# Mutating a nanobody against an actinomycete SH3b domain-containing protein

Target, an SH3b domain-containing protein from Actinomycetes: MILGGAFLTAPAASAASLPSACNLIVTQTKEASTSVNLRSGPGTSYTSLGILATGVDFTEYCTKDYAWSYGKVTSGANKGKTGWVKYSLLNPVES

Starting nanobody: QVQLQESGGGLVQAGSSLRLACAATGSFFSIYPMGWYRQAPGKQRGMVAIITSGGSTGYADSVKGRFTISRDNAKNTVYLQMNSLKPEDTATYYCHAQELLSGGVVPRARHYWGQGTQVTVSS

Co-folded model of the target and the binder:
């Protein structure tokens, strides 16, 4: 699976197209539990790329230490953007 | 299947401590990341703490330094020690387990939830 310009192999292609800061690869749907920044990196000092409203859908691709989630916004004003969201401000979506 | 049962909630004064427990039954507890979420009336559910099968932990900023998550694999139980409780900690607390499903191209997650235990902190 290719996520961007990475090479095409199963987990390796996913890992190559994901930020090196990620240390757990899992794909799941999440939603914002509050108004939250979408950031360019895994930390509060990184530039905000936009604010996700409560309830906005986010496909999580991987995490850094269960502290930061990297993924793609799939609803709302920032739909289509990729970036980092604080892990604790995302809720897993049931079924 | 994993079944989760919370206990230890109650009504306490601000500044007090409580210890929540989550007993897991039915499956391999020791291989699942586990955690605690909470939900106050009219609010979205939010993460409180997570503990991995290897014992690494993570916390919401609002509880860091006051709450401690731990696990006892021999008892299939996860604990949340809550110190210096504040009225803002008032919520229903839910135990959560995350089963990582490795059968596909990219691992997916299955989620299990307990019924919740009420924690009320009065000033």
């Amino acid at each position: 699976m290719i996520l961007g310009g990475a090479f095409l192999t199963a987990p390796a292609a996913s890992a190559a197209s994901l930020p090196s800061a990620c240390n757990l690869i899992v794909t799941q749907t999440k939603e914002a539990s509050t108004s939250v920044n979408l950031r360019s990196g895994p930390g509060t000092s990184y530039t905000s790329l936009g604010i996700l409203a409560t309830g906005v859908d986010f496909t999580e691709y991987c995490t850094k230490d269960y502290a930061w989630s990297y993924g793609k916004v799939t609803s709302g004003a920032n739909k289509g953007k990729t970036g980092w969201v604080k892990y604790s401000l995302l809720n897993p979506v049931e079924s | 299947q994993v079944q989760l049962q919370e206990s230890g909630g109650g009504l306490v004064q601000a500044g007090s401590s409580l210890r929540l427990a989550c007993a897991a039954t039915g499956s391999f507890f020791s291989i699942y990341p586990m955690g605690w979420y909470r939900q106050a009336p009219g609010k979205q559910r939010g993460m409180v703490a997570i503990i991995t099968s290897g014992g690494s932990t993570g916390y919401a900023d609002s509880v860091k330094g006051r709450f401690t998550i731990s696990r006892d694999n021999a008892k299939n139980t996860v604990y949340l020690q809550m110190n210096s409780l504040k009225p803002e900690d008032t919520a229903t607390y839910y135990c959560h387990a995350q089963e990582l499903l490795s059968g596909g191209v990219v691992p997916r997650a299955r989620h299990y939830w307990g019924q919740g235990t009420q924690v009320t902190v009065s000033s």

The site spans target strand residues T27, Q28, K86, N91 and P92 and loop residues including Y66, Y87 and S88. The binder's CDR3 meets target T27, Q28 and P92, its CDR2 lies against Y66 and Y87, and its framework contributes a salt bridge to K86 and a backbone hydrogen bond to N91. Numbering is sequential along each chain and follows no antibody scheme.

All structures and effects on binding are computed estimates, and none has been measured. Each candidate adds binder mutations to the incumbent, the best design so far, and is compared with it.

## 1. P33A and R108Q

Looking at P33A and R108Q, the predicted binding verdict is neutral. In CDR1, A33 rests against target Y66, which proline only grazes, and neighboring binder Y32 gains contact with target L24. In CDR3, Q108 stays as marginal to target V26 and T27 as the arginine. The added contacts bring no evident advantage, and the starting design remains the incumbent.

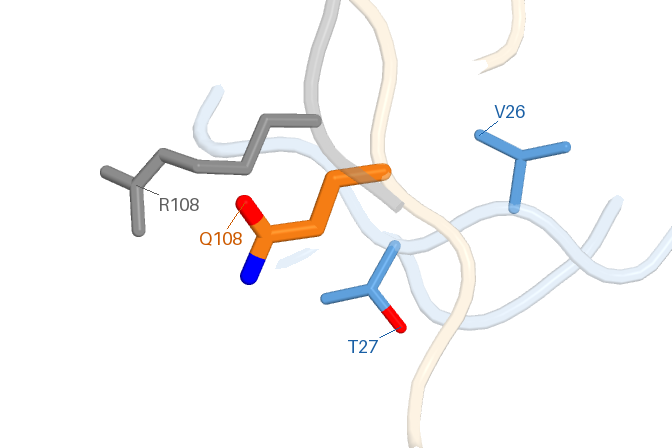
R108Q near target V26 and T27, with the old side chain gray, the new one orange and target residues blue. Throughout, dashed lines are the polar contacts of just the one model drawn; only those that persist from model to model count as bonds in the text.

## 2. V105L and P107G

With V105L and P107G, both in CDR3, the predicted direction of binding is downward. L105 gives up valine's faint contact with target P11. G107 keeps the backbone hydrogen bond to target T27, but replacing proline with glycine may loosen the loop that presents it. Neither mutation is retained.

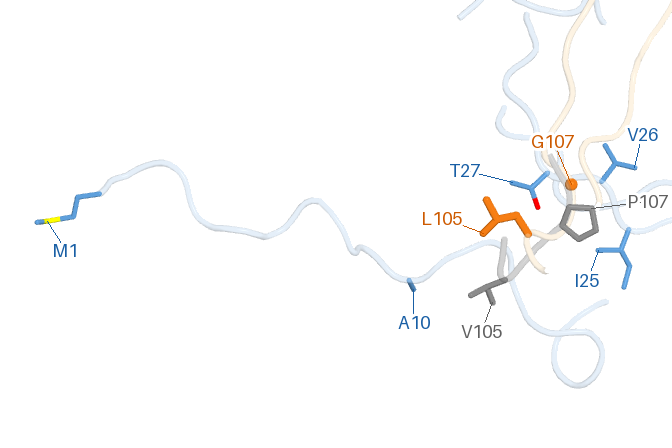
P107G and V105L with target A10, I25, V26 and T27.

## 3. I50M and H111V

I50M with H111V is a predicted loss for binding. In CDR2, M50 preserves contact with target Y66 and Y87. In CDR3, V111 cannot form histidine's hydrogen bond to target Q28 and also loses P92. The binder moves, and its Q44 leaves target T54. The missing hydrogen bond is a plausible cause, and the incumbent stands.

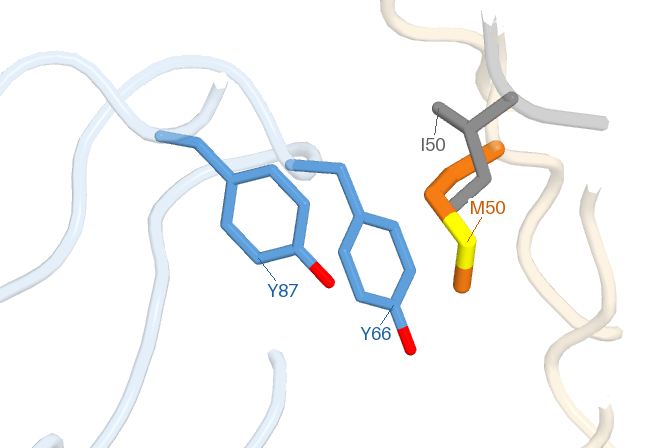
I50M beside target Y66 and Y87.

## 4. Q98E and V106I

Looking at Q98E and V106I, the predicted binding verdict is favorable. Both lie in CDR3. Q98 only skims target Q28, Y66 and Y87, whereas the E98 carboxylate accepts a hydrogen bond from Q28. V106 brushes target I25 and T27, while the longer isoleucine settles against A13 and S14. Either change could contribute, and this candidate becomes the incumbent.

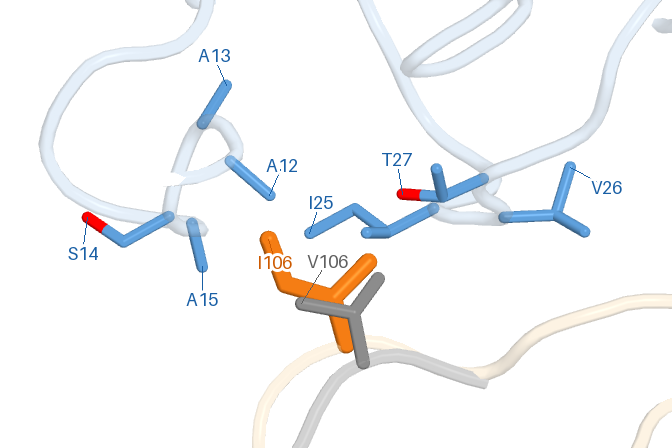
V106I with target A13, S14, I25 and T27.

## 5. I50T, L100I, I106L and P107V

For I50T, L100I, I106L and P107V, predicted binding moves sharply downward. In CDR2, polar T50 trades target Y66 and Y87 for S88. In CDR3, L106 loses target A13 and S14, although I100 and V107 broaden their contacts around V26. The binder repositions, gaining a salt bridge from its E98 to target K30 but losing the backbone hydrogen bond from its R45 to target N91. The gains apparently fail to offset the losses, and the candidate is dropped.

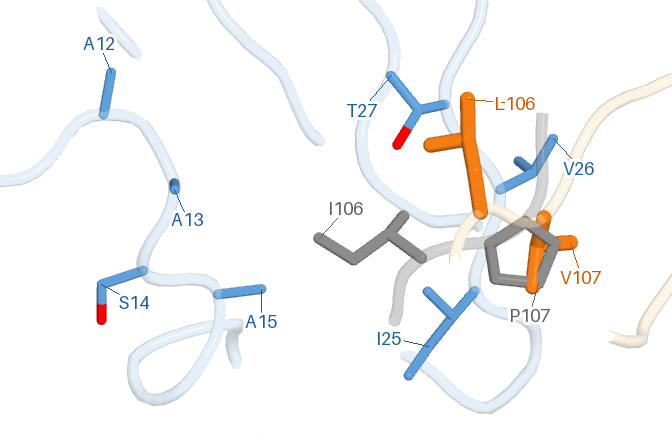
I106L and P107V with target A13, S14 and I25 through T27.

## 6. E98Q and R108V

E98Q with R108V is a large predicted loss for binding. Both CDR3 positions change little at the interface: Q98 still hydrogen-bonds to target Q28, and V108 grazes T27 where arginine grazes V26 and T27. These contacts do not explain the decline, though both mutations remove a charge. The incumbent keeps E98 and R108.

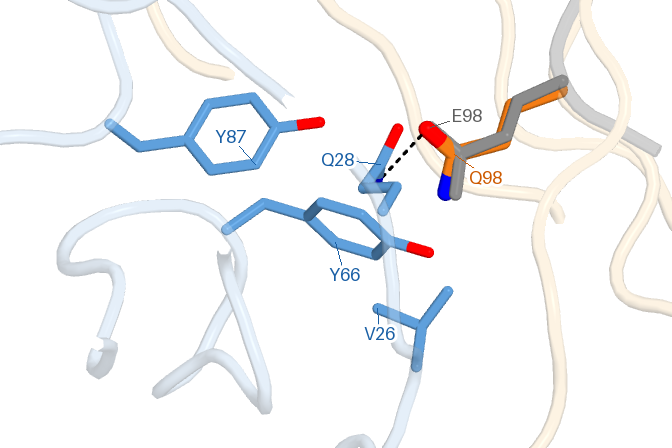
E98Q among target V26, Q28, Y66 and Y87.

## 7. T52R and A109V

Looking at T52R and A109V, the predicted binding verdict is unfavorable. In CDR2, R52 meets target Y66 as threonine does. In CDR3, V109 presses on target V26 and Q28, which alanine only skims. Binder Y37 gains target N91, but binder L100 loses V26, suggesting that the larger residue at 109 displaces an existing contact. Both mutations are discarded.

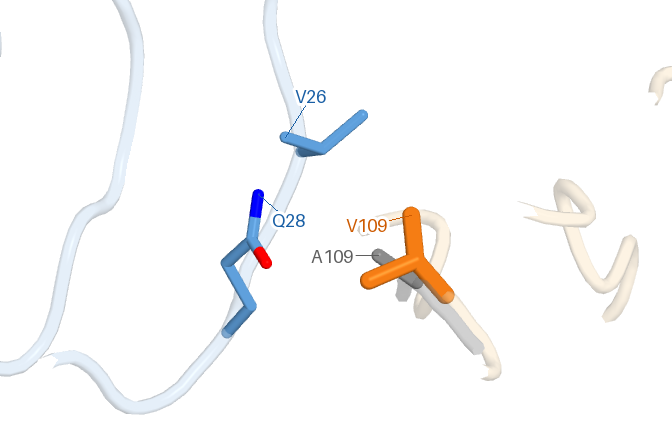
A109V beside target V26 and Q28.

## 8. A109N and H111W

With A109N and H111W, predicted binding heads steeply downward. No reliable bound arrangement emerges, so the new contacts are unknown. Both mutations enlarge CDR3 residues near target Q28, where H111 supplies a hydrogen bond, and crowding is one possible explanation. The incumbent is unchanged.

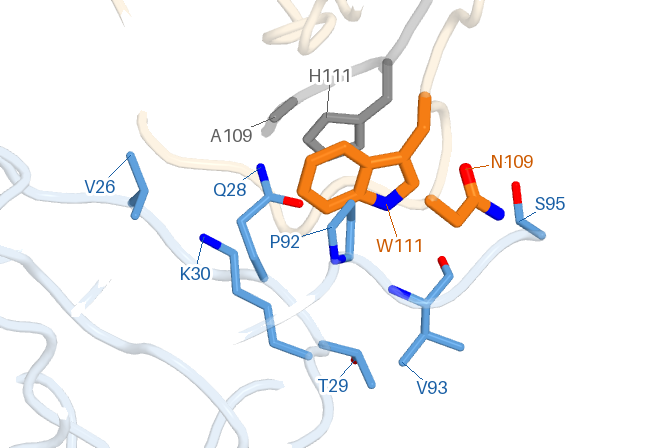
H111W and A109N with target V26, Q28, T29 and P92.

## 9. I106Y and P107G

I106Y with P107G is a large predicted loss for binding. The bulky tyrosine contacts target A12 in place of A13 and S14. G107 maintains the backbone hydrogen bond to target T27 but lacks proline's contact with I25. Poorer fit and greater CDR3 flexibility may both matter, and neither mutation is kept.

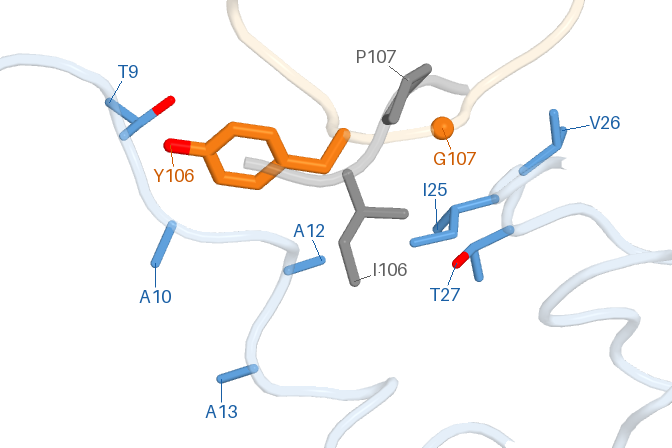
I106Y and P107G with target A12, A13, I25 and T27.

## 10. P33S and A109L

Looking at P33S and A109L, the predicted binding verdict is unfavorable. Serine at CDR1 position 33 loses the contact that proline makes with target Y66 in the incumbent. In CDR3, L109 reaches target V26 while binder L100 loses it, repeating the exchange seen with A109V. The two positions seem to compete for that surface, and the incumbent stays.

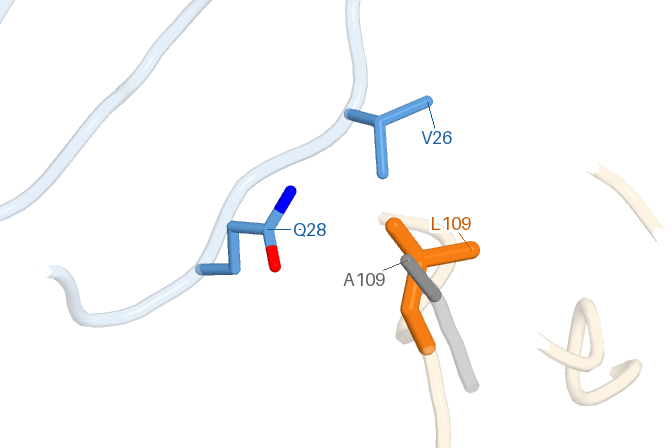
A109L beside target V26 and Q28.

## 11. I50V, H96F, L100I and P107L

For I50V in CDR2 and H96F, L100I and P107L in CDR3, the predicted direction of binding is sharply downward. The original residues lie by target Y66 and Y87, P92, V26, and I25 and T27, respectively. The candidate cannot be placed on the target with confidence, so no particular contact can be blamed. It is set aside.

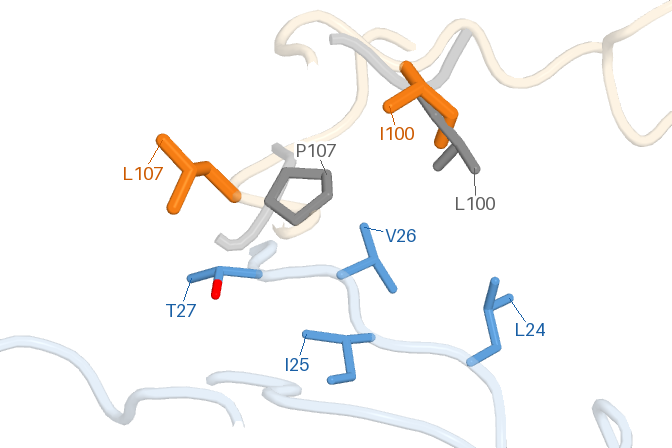
P107L and L100I near target L24 through T27, with the candidate laid onto the incumbent's pose.

## 12. T52S, S56L, S102R and H111N

The combination of T52S, S56L, S102R and H111N is a predicted gain for binding. In CDR2, S52 retains target Y66, and L56 extends a nonpolar side chain to D65 and Y66, where serine has no lasting contact. In CDR3, position 102 stays clear of the target, while N111 preserves the Q28 hydrogen bond and P92 contact.

Binder R108 now leans on target T27, and binder A109 adds a backbone hydrogen bond to it. These additions may outweigh a potentially repulsive approach of binder E98 to target E60. All four mutations enter the incumbent.

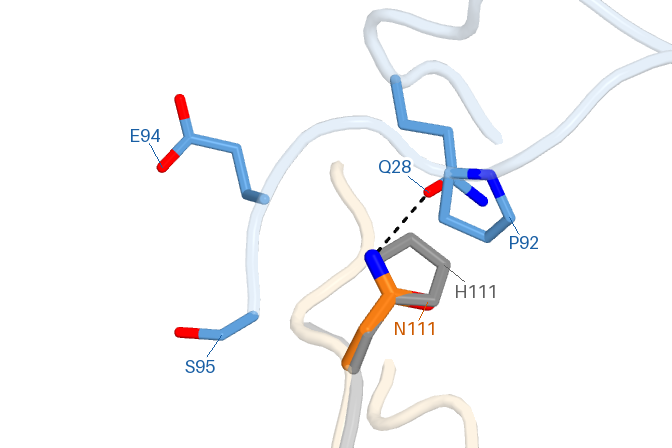
H111N with target Q28, P92, E94 and S95.

## 13. L56T, P107A, A109V and N111I

Looking at L56T, P107A, A109V and N111I, the predicted binding verdict is strongly unfavorable. T56 in CDR2 and A107 in CDR3 keep their predecessors' contacts. However, V109 loses the backbone hydrogen bond to target T27, and nonpolar I111 loses the hydrogen bond to Q28. Binder L100 and I106 also release target V26 and I25, respectively. This weakened CDR3 attachment probably outweighs relief of the charge proximity at target E60, and the incumbent stands.

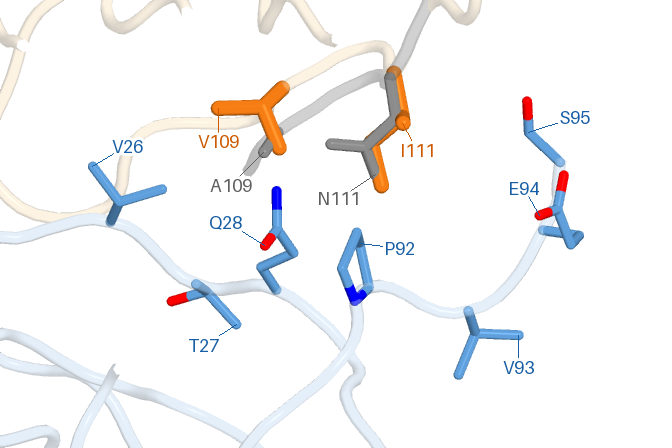
N111I and A109V with target V26, T27, Q28 and P92.

## 14. P33A and H96L

With P33A and H96L, predicted binding moves strongly upward. Before and after, CDR1 position 33 only grazes target Y66, and CDR3 position 96 only grazes P92. The differences appear elsewhere: binder Y32 gains target V26, binder Y37 gains N91, and binder L56 gains L24, while binder E98 no longer sits close to target E60.

The benefit therefore looks indirect, perhaps from better seating of the binder. P33A also appears in the neutral first candidate, but the different background and partner prevent crediting H96L alone. Both mutations join the incumbent.

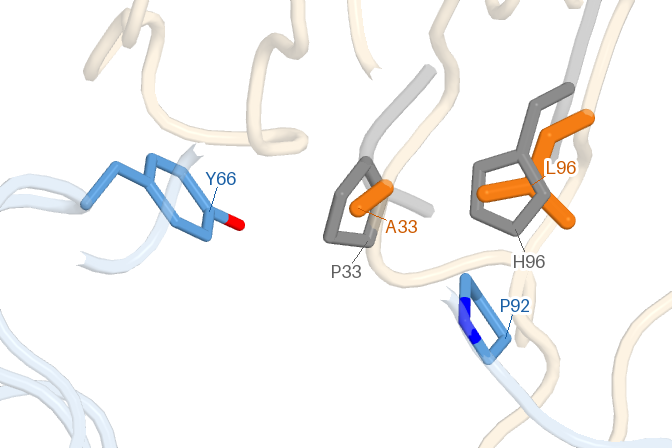
P33A and H96L with target Y66 and P92.

## 15. I50Y and L56V

I50Y with L56V, both in CDR2, is a large predicted loss for binding. Y50 still meets target Y66 and Y87, but the shorter V56 keeps only Y66, losing L24 and D65. Farther away, binder Y37 loses target N91, and binder I106 loses L18 and V26. The bulky tyrosine may disturb the wider fit. The candidate is dropped.

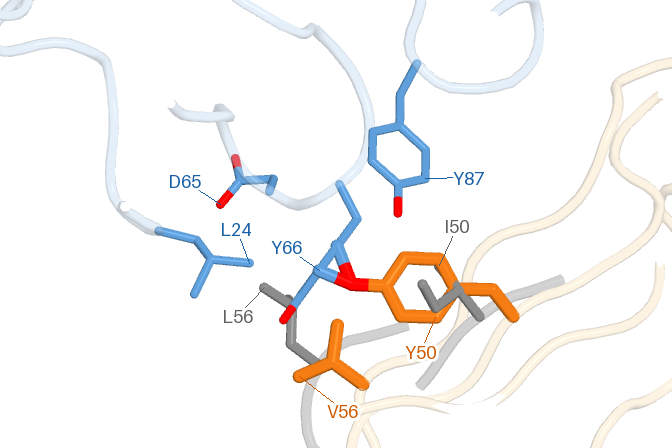
I50Y and L56V with target L24, D65, Y66 and Y87.

## 16. Y32D, I50V, S52T and Y59T

Looking at Y32D, I50V, S52T and Y59T, the predicted binding verdict is strongly unfavorable. In CDR1, a short, charged aspartate replaces the ring covering target L24 and V26, and that contact disappears. In CDR2, V50 and T52 keep their tyrosine partners, while T59 loses a faint contact with target S88.

Binder L56 and Y37 also lose target Y66 and N91, respectively. New hydrogen bonds from binder N111 to target V93 and S95 apparently cannot compensate, and the incumbent remains.

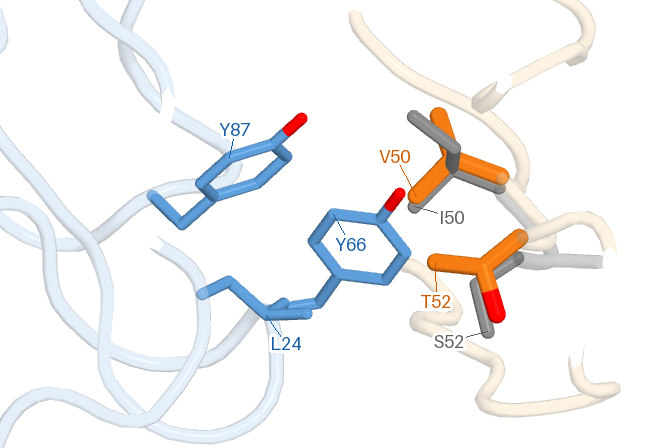
I50V and S52T with target L24, Y66 and Y87.

## 17. L56T, L100M, I106D and P107T

For L56T, L100M, I106D and P107T, the predicted direction of binding is steeply downward. In CDR2, T56 loses target L24. In CDR3, M100 only skims target V26, and T107 lacks the backbone hydrogen bond to T27. I106 spans target A13, L18, I25, V26 and T27, whereas D106 merely brushes T27, consistent with a charge suiting this largely nonpolar patch poorly. The binder shifts and sheds further contacts. None of the mutations is retained.

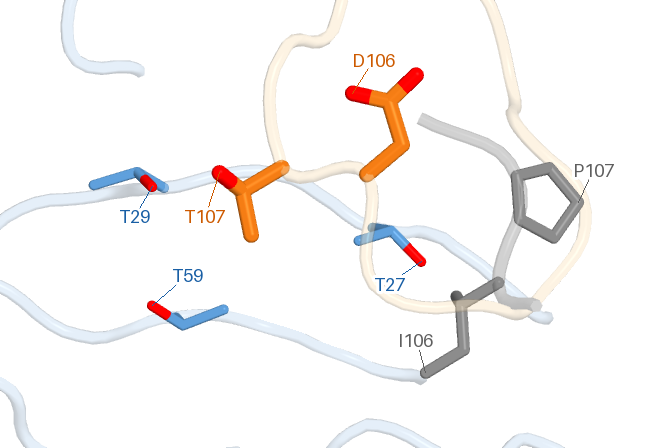
I106D and P107T with target T27, T29 and T59, with the incumbent laid onto the new pose.

## 18. L56S and I106V

L56S with I106V is predicted to be roughly binding-neutral. Both restore starting residues. In CDR2, S56 keeps target Y66 but loses L24 and D65. In CDR3, V106 keeps only target T27, and adjacent binder V105 loses A15. The unchanged outcome suggests that the extra reach of L56 and I106 is dispensable in this background. The incumbent nevertheless stays, with both residues.

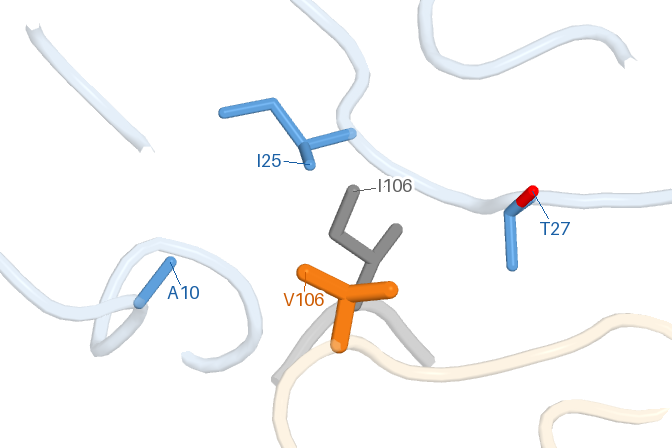
I106V with target A10, I25 and T27, with the incumbent laid onto the new pose.

## 19. I50A, L100M, I106Q and R108N

Looking at I50A, L100M, I106Q and R108N, the predicted binding verdict is strongly unfavorable. In CDR2, the small A50 loses target Y87. In CDR3, M100 adds target L24, but polar Q106 leaves the nonpolar patch and only grazes T27, while N108 exchanges T27 for a glancing contact with T29. The binder moves, and its Y32, L56 and V105 lose target V26, Y66 and S14, respectively. These scattered losses plausibly explain the decline, and the incumbent stands.

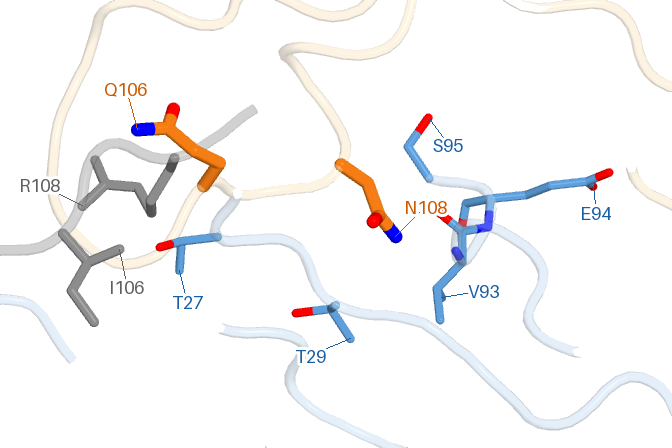
I106Q and R108N with target T27, T29 and V93 through S95, with the incumbent laid onto the new pose.

## The resulting design

The best design is candidate 14: QVQLQESGGGLVQAGSSLRLACAATGSFFSIYAMGWYRQAPGKQRGMVAIISSGGLTGYADSVKGRFTISRDNAKNTVYLQMNSLKPEDTATYYCLAEELLRGGVIPRARNYWGQGTQVTVSS

It carries P33A, T52S, S56L, H96L, Q98E, S102R, V106I and H111N. Its interface is modelled with confidence, and its predicted binding is far better than that of the starting nanobody.

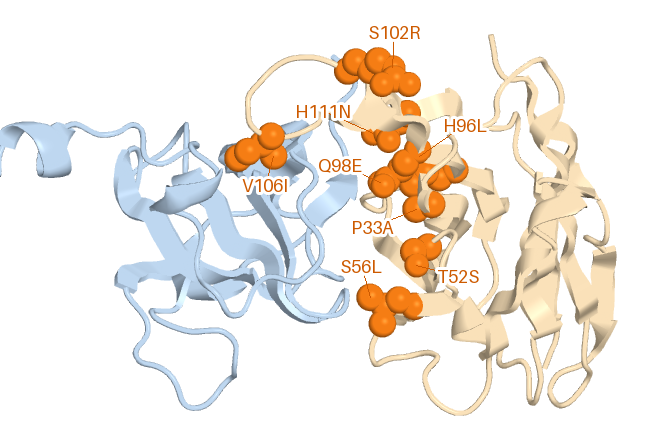
The whole final complex, with the target pale blue, the binder pale orange and side chains that differ from the start as orange spheres.

## What the target wants

The predictions favor a CDR3 that follows target T27 and Q28 closely. Binder P107 and A109 form backbone hydrogen bonds to T27, R108 rests against it, and E98 and N111 hydrogen-bond to Q28. Position 111 appears to need a modestly sized polar side chain, and position 106 a β-branched aliphatic one, either isoleucine or valine.

Nonpolar contacts flank this strand. Binder Y32 and L100 cover target V26, and binder I50 sits against target Y66 and Y87, supported at Y66 by the small S52 and by L56. Alanine at 33 with leucine at 96 is favored despite little direct contact. In the framework, D61 forms a salt bridge with target K86, R45 bonds through its backbone to N91, M47 meets Y87 and S88, and Y37 and W113 cover P92, although none of these is mutated here.

The predictions disfavor replacing binder Y32, I50, L100 or P107, enlarging A109, placing valine, isoleucine or tryptophan at 111, and making 106 polar or aromatic. Because every candidate combines mutations, each of these preferences remains an inference.